# Substitutions in a nanobody against Candidatus Ryanbacteria carbonic anhydrase

The target was carbonic anhydrase from Candidatus Ryanbacteria.

Target sequence: MNPDASLIKFNKAEFLSGKQIIALETAKDHYHADAAVVWCFDDRFSSALSVFLETKQIKRKDLVCIAGGLKTLASPDNENDRTFVLGQILASIALHHTPTVYLMVHSDCGKYGGLQTFGNDENAELRHYQLEAKRAVDFLTANLEASIKIEPVFVDFTGVWKI

Starting nanobody, numbered sequentially along the chain: QVQLAESGGGLVQAGGSLRLSCAASGRTDDIYSMGWFRQAPGKERDFVAGIKVKSGSTYYADSVKGRFTITRDNYKNTLYLQMDSLKPEDTAVYYCKGLLFDLRSVRVEDVWGQGTLVTVSS

A model of the two together, with the target as the first chain:
Amino acid sequence: MNPDASLIKFNKAEFLSGKQIIALETAKDHYHADAAVVWCFDDRFSSALSVFLETKQIKRKDLVCIAGGLKTLASPDNENDRTFVLGQILASIALHHTPTVYLMVHSDCGKYGGLQTFGNDENAELRHYQLEAKRAVDFLTANLEASIKIEPVFVDFTGVWKI
Amino acid sequence: QVQLAESGGGLVQAGGSLRLSCAASGRTDDIYSMGWFRQAPGKERDFVAGIKVKSGSTYYADSVKGRFTITRDNYKNTLYLQMDSLKPEDTAVYYCKGLLFDLRSVRVEDVWGQGTLVTVSS
């Protein structure tokens, strides 16, 4: 019998009444982020996100993955949504010393009503997204330190574009 | 809790100047940025100028660049808007806004003053 019960080791399997589903070793070190990334949750563009991060050499990111991407900063349905996303960006900067914010909008975005809402005119959709990107950049410029780089991107079915 | 109180509004002739003040009180350490907004009758509230508290960096709406200057007195916790070369279209209620950021809760909150009326006559 162990006389020192105060040294009883805590075991996650006993607390969780189950077993580890996936064994994965994760580093405990805190990090400095290379960027905060505001991206749309449309899964057609999840591979584009991965390629974008690799191409830009973004090793550590703080991801804000939401319907419509930059729409919430440009033309939200509710002002509380705008300030919620701003709070995520500010926290990334404060906690992880993030120097750059990427903002994404994409072709045929359901939050904008899809391409059909633009009469299936890709040029009309892109012109609207140029205005939306400017609105989002202007909002962040007014609210972030001048040292923070803000870069909007447009994603279509052929890749990622400067916008 | 942060309270903002504007002052300095009034009636002025076109081409004239005014200086608006906004005194901040309460837990002012949470203020991340401050700014001025204005609302003309029947219009939406428009951004005028902003200042980041830590860096002192400023940003202006295109309609006021070169005419308006935003500054902040750190000792008095007071925000100023110097308005020069005033035009009738500058007539509006001017609001002071503080943007508060609390890192622990990851919460952003806007705090607004009650507004001060600026009237620019022809």
């Amino acid at each position: 019998m162990n006389p020192d019960a105060s040294l009883i080791k805590f075991n996650k399997a006993e607390f969780l009444s189950g077993k580890q589903i996936i064994a994965l070793e994760t580093a405990k070190d805190h990090y400095h982020a290379d960027a905060a990334v505001v991206w749309c949750f449309d899964d057609r563009f999840s591979s584009a996100l991965s390629v974008f991060l690799e191409t830009k050499q973004i090793k550590r990111k703080d991801l804000v993955c939401i319907a419509g991407g930059l729409k919430t900063l440009a033309s939200p349905d509710n002002e509380n949504d705008r300030t919620f996303v701003l709070g995520q960006i500010l926290a990334s900067i404060a906690l992880h010393h993030t120097p750059t914010v990427y903002l994404m909008v994409h072709s045929d975005c359901g939050k904008y009503g899809g391409l059909q809402t633009f009469g299936n005119d890709e040029n009309a959709e892109l012109r609207h997204y140029q205005l939306e990107a400017k609105r989002a950049v202007d909002f962040l410029t007014a609210n972030l330190e001048a040292s923070i780089k803000i870069e909007p991107v447009f994603v279509d079915f052929t890749g990622v574009w400067k916008i | 809790q942060v309270q903002l109180a504007e002052s300095g509004g009034g009636l002025v002739q076109a081409g004239g100047s005014l200086r608006l003040s906004c005194a901040a009180s309460g837990r002012t350490d949470d203020i991340y940025s401050m700014g001025w907004f204005r609302q003309a009758p029947g219009k939406e509230r428009d951004f005028v100028a902003g200042i980041k508290v830590k860096s002192g960096s400023t940003y202006y709406a295109d309609s006021v660049k070169g005419r308006f200057t935003i500054t902040r007195d750190n000792y008095k916790n007071t925000l100023y808007l110097q308005m020069d070369s005033l035009k009738p279209e500058d007539t509006a209620v001017y609001y002071c806004k503080g943007l508060l950021f609390d890192l622990r809760s990851v919460r952003v909150e806007d705090v607004w003053g009650q507004g001060t009326l600026v009237t620019v006559s022809s």

Every structure and outcome here was predicted, and none was measured.

## Tyr32Glu

Against the starting design, the Tyr32Glu mutant roughly tied on predicted affinity. In CDR1, Tyr32 had rested on the target's Leu90, which the glutamate only grazed. That hydrophobic contact apparently contributed little, and the starting design remained the running best.

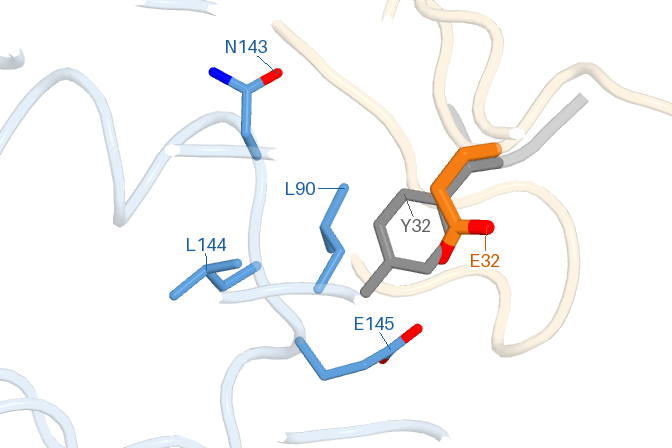
Tyr32Glu near Leu90, with the old side chain gray, the new one orange and target residues blue. Each close-up shows one of several predicted models, with close polar atoms joined by dashes; the text counts only contacts that most of the models share.

## Phe101Tyr

The Phe101Tyr mutant was expected to bind less avidly than the running best and was dropped. Phe101, in CDR3, had lain against the target's Leu90 and Ala91, but the tyrosine version could not be placed reliably. This nonpolar patch may have offered the added hydroxyl neither room nor a partner.

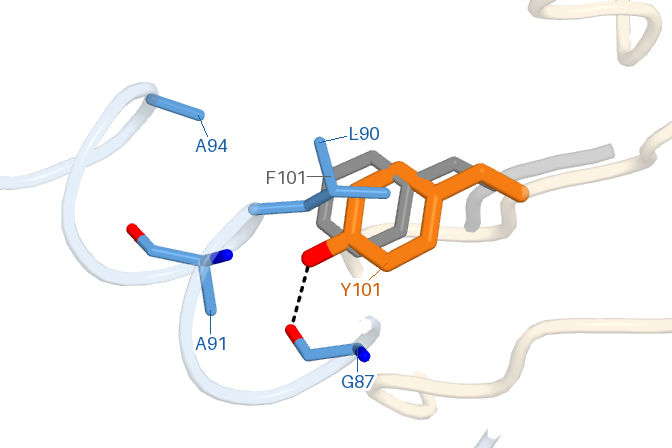
Phe101Tyr beside the target's Gly87, Leu90, Ala91 and Ala94.

## Asp110Phe

The Asp110Phe change seemed to help predicted binding, and the mutant became the running best. The CDR3 aspartate had hardly reached the target's Thr83, whereas phenylalanine packed against both Thr83 and Phe139. The nanobody's Leu99 also gained contact with the target's Asn143. The ring probably covered hydrophobic surface that a short, charged side chain could not use.

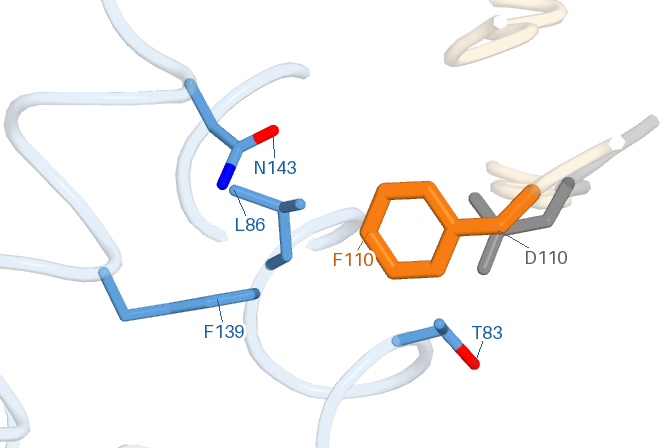
Asp110Phe with the target's Thr83, Leu86, Phe139 and Asn143.

## Lys52Tyr

Lys52Tyr made for an essentially unchanged binder in the prediction and was not kept. In CDR2, Lys52 had hydrogen-bonded to the target backbone at Thr141 and Leu144 and leaned on Asn143 through Glu145. Tyrosine kept only the Glu145 contact. New contacts elsewhere may have compensated: the nanobody's Lys97 hydrogen-bonded to Asn143, and its Phe110 met Leu86.

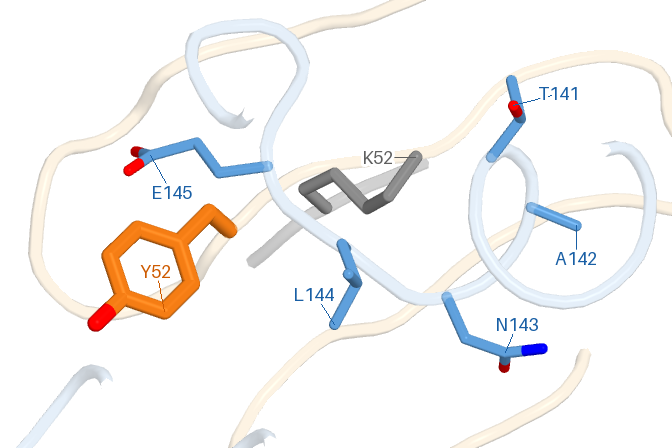
Lys52Tyr along the target stretch from Thr141 to Glu145.

## Phe101Met

For Phe101Met, the predicted binding outlook was strongly negative, so phenylalanine stayed. No dependable binding mode replaced the ring's packing on the target's Leu90 and Ala91. Methionine is hydrophobic but flexible, so this result and the tyrosine one together suggested a need for a rigid, fully nonpolar ring.

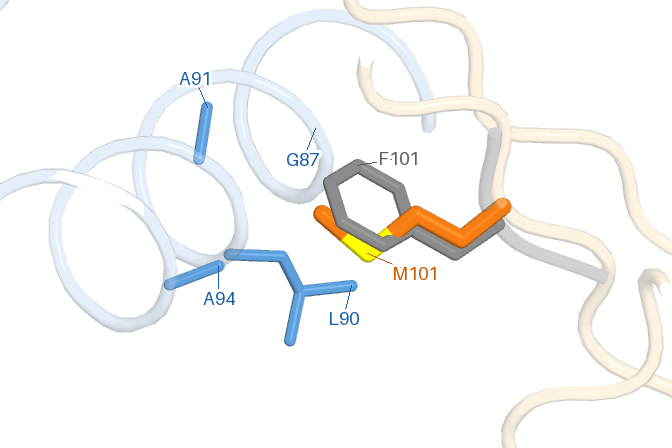
Phe101Met facing the target's Gly87, Leu90, Ala91 and Ala94.

## Leu103Met and Val106Lys

The Leu103Met, Val106Lys mutant seemed, by computation, to bind far less strongly than the running best and was discarded. These CDR3 residues had covered one target helix, Leu103 at Ala91, Ala94 and Leu95, and Val106 at Gly87, Gln88 and Ala91. The mutant's position was uncertain. A charge on this largely nonpolar surface could have been costly, but the effects of the two substitutions could not be separated.

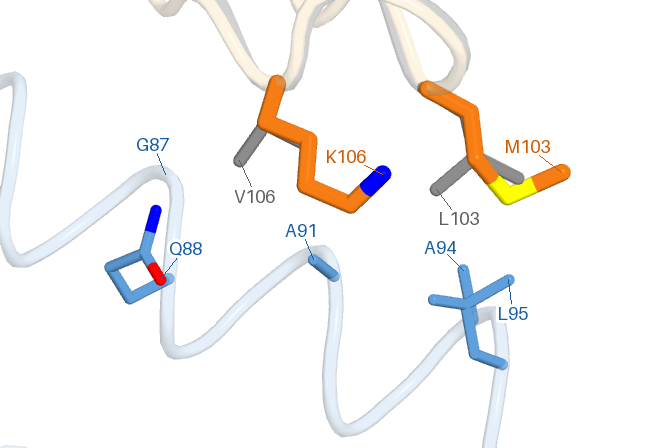
Leu103Met and Val106Lys over the target's Gly87, Gln88, Ala91, Ala94 and Leu95.

## Phe110Tyr

Against the running best, Phe110Tyr came out about level on predicted affinity, and phenylalanine was retained. Tyrosine still touched the target's Thr83, but traded Phe139 for packing and a hydrogen bond with Glu79. The polar gain plausibly balanced the hydrophobic loss.

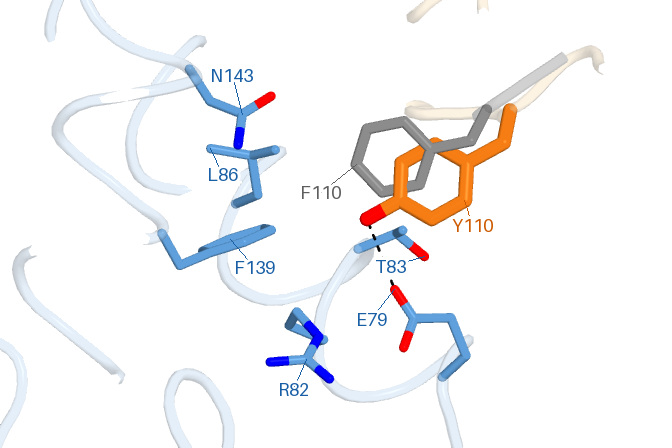
Phe110Tyr among the target's Glu79, Thr83, Leu86 and Phe139.

## Phe101Met and Phe110Trp

The Phe101Met, Phe110Trp mutant was expected to bind far less avidly than the running best and was set aside. The original rings had covered the target's Leu90 and Ala91, and Thr83 and Phe139, respectively, but the mutant had no well-defined placement. Phe101Met alone had already caused a large predicted loss, so this revealed little about tryptophan.

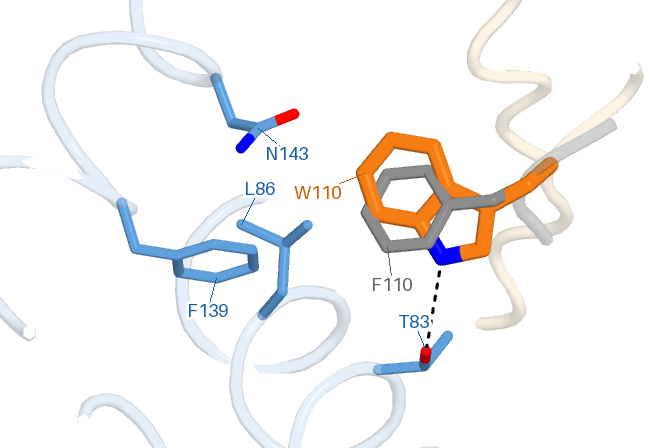
Phe110Trp near the target's Thr83, Leu86, Phe139 and Asn143.

## Phe101Ser and Leu103Val

Together, Phe101Ser and Leu103Val seemed to hurt predicted binding severely, and neither was carried forward. Both shortened side chains that had spanned the target's Leu90, Ala91, Ala94 and Leu95, and no trustworthy complex emerged. Lost hydrophobic coverage was a likely cause, though each substitution's share was unknown.

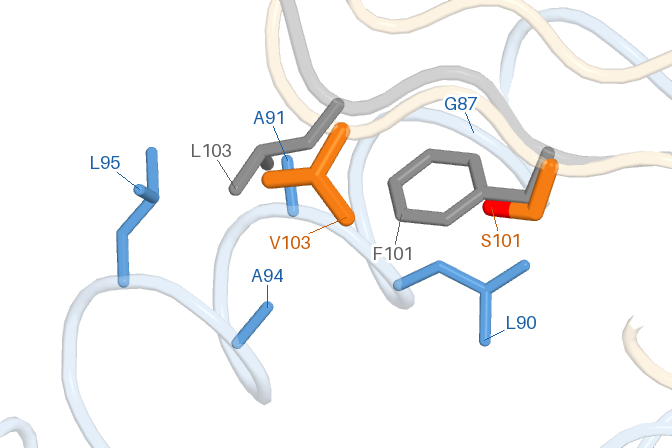
Phe101Ser and Leu103Val against the target's Leu90, Ala91, Ala94 and Leu95.

## Val108Gln

Val108Gln made for a much worse predicted binder, and valine stayed. This CDR3 residue had nestled against the target's Thr83 and Leu86, while the glutamine mutant could not be positioned with confidence. A longer, polar side chain probably fitted poorly where a compact hydrophobic one had sat.

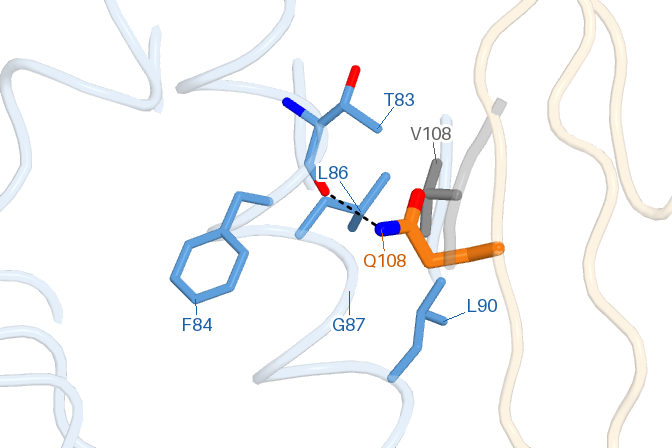
Val108Gln next to the target's Thr83, Phe84, Leu86 and Gly87.

## Phe110His

The computed binding outlook for Phe110His was sharply negative, and the running best stood. Phenylalanine's packing on the target's Thr83 and Phe139 gave way to an uncertain arrangement. Histidine's smaller, more polar ring may have covered that surface poorly. The contacts did not explain so large a loss, however, since the starting design had a defined interface with aspartate here.

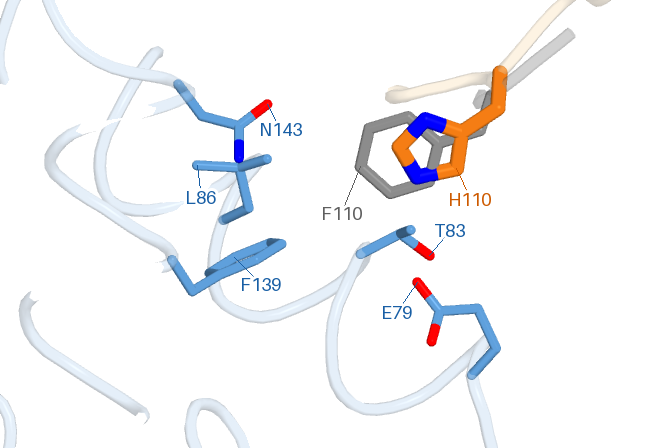
Phe110His with the target's Glu79, Thr83, Leu86 and Phe139.

## Lys97Arg

In the model, the Lys97Arg mutant seemed to bind more strongly than the running best, and it took over that role. Lys97, at the base of CDR3, had made no consistent target contact. Arginine hydrogen-bonded to the target's Asn143, perhaps through its longer reach and additional donor groups. Elsewhere in the nanobody, framework residue Phe47 met Ala142 and Phe110 met Leu86, while Lys52 left Asn143.

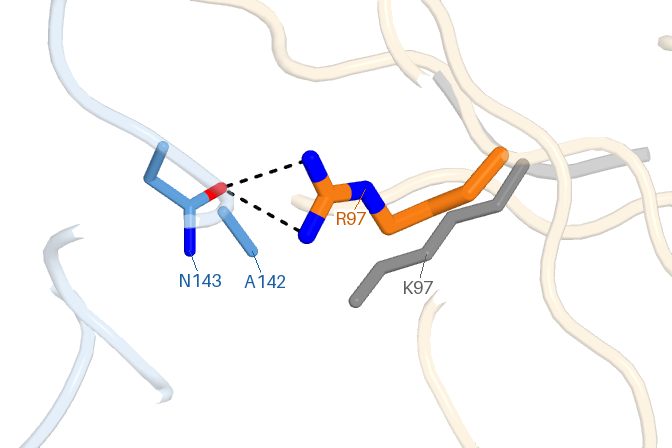
Lys97Arg beside the target's Ala142 and Asn143.

## Lys52Ile and Leu99Tyr

Against the running best, the Lys52Ile, Leu99Tyr mutant won on predicted affinity, and both substitutions were carried forward. Lys52 had by then been resting only on the target's Glu145, whereas isoleucine packed on Asn143 and Leu144. In CDR3, Leu99 had touched only Asn143. Tyrosine kept that contact, added Thr83, Leu86 and Phe139, and hydrogen-bonded to Glu79, bridging two target helices.

The nanobody's Ser33 and Tyr59 gained hydrogen bonds to Asn143 and Asp138, respectively, and Tyr59 packed on Thr141 while losing its bond to the Ala142 backbone. Val106 left the target's Gly87, and Phe110 left Thr83. The tyrosine bridge was an appealing explanation, but neither substitution was tested alone.

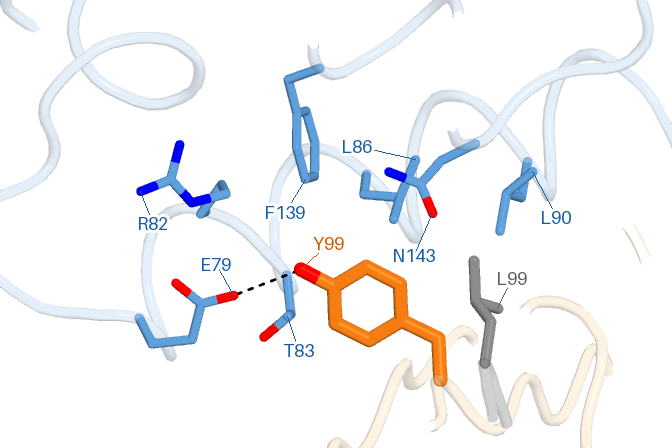
Leu99Tyr amid the target's Glu79, Thr83, Leu86, Phe139 and Asn143.

## Ile52Gly

The Ile52Gly mutant was expected to bind far less avidly than the running best, so isoleucine was kept. Glycine gave up the packing on the target's Asn143 and Leu144 and merely brushed Glu145. The hydrogen bonds from the nanobody's Ser33 to Asn143, Tyr59 to Asp138 and Tyr99 to Glu79 also vanished. Tyr99 found Leu90 and the Asn143 backbone, and Phe101 found Gly87, evidently without making up the loss. Since lysine, tyrosine and isoleucine had all been accommodated, position 52 probably needed bulk to brace the interface.

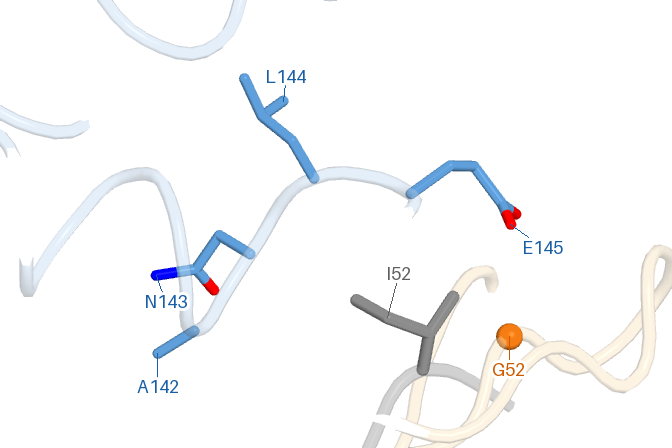
Ile52Gly near the target's Ala142, Asn143, Leu144 and Glu145.

## Arg97Trp and Leu103Phe

Combining Arg97Trp and Leu103Phe seemed to hurt predicted binding greatly, and the running best was retained. Arg97 now only skimmed the target's Asn143, as did tryptophan. Phe103 kept leucine's contacts with Ala94 and Leu95 but lost Ala91, and the nanobody's Tyr99 lost its hydrogen bond to Glu79. Either bulky ring might have displaced CDR3.

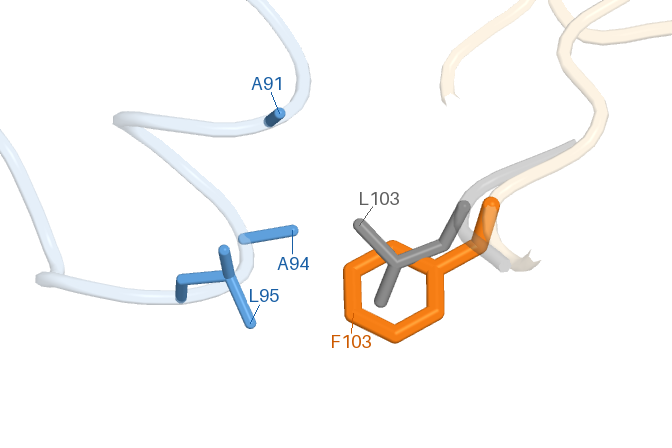
Leu103Phe over the target's Ala91, Ala94 and Leu95.

## The final design

The overall best carried Lys52Ile, Lys97Arg, Leu99Tyr and Asp110Phe. It was predicted to bind far better than the starting nanobody, with a confidently modelled interface.

Final sequence: QVQLAESGGGLVQAGGSLRLSCAASGRTDDIYSMGWFRQAPGKERDFVAGIIVKSGSTYYADSVKGRFTITRDNYKNTLYLQMDSLKPEDTAVYYCRGYLFDLRSVRVEFVWGQGTLVTVSS

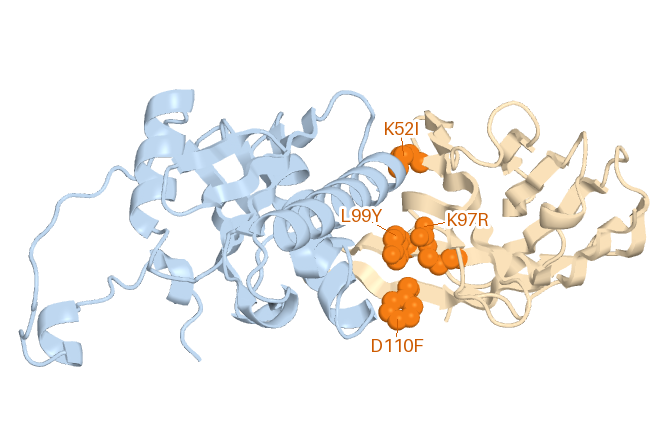
The final complex, with the target pale blue, the nanobody pale orange and the substituted side chains as orange spheres.

## What this target wanted from a binder

The predictions favored hydrophobic CDR3 side chains along the target helix from Thr83 to Leu95. Phe101 suited Leu90 and Ala91, and compact Val108 suited Thr83 and Leu86. Leu103 and Val106 completed this surface, although they were changed only in pairs.

Around that core, the favored design had Tyr99 bridging the helices and a substantial side chain at 52 against the target's Asn143 and Leu144. Hydrogen bonds ran from the nanobody's Tyr99 to Glu79, Ser33 to Asn143, Ser55 to Glu145 and Tyr59 to Asp138. Arginine was preferred to lysine at 97, and phenylalanine or tyrosine served at 110, although the final Arg97 made little contact and Phe110 had moved to Glu79 and Asn80. Position 32 tolerated glutamate.

The predictions argued against replacing Phe101, even conservatively, and against glutamine at 108, histidine at 110 and glycine at 52.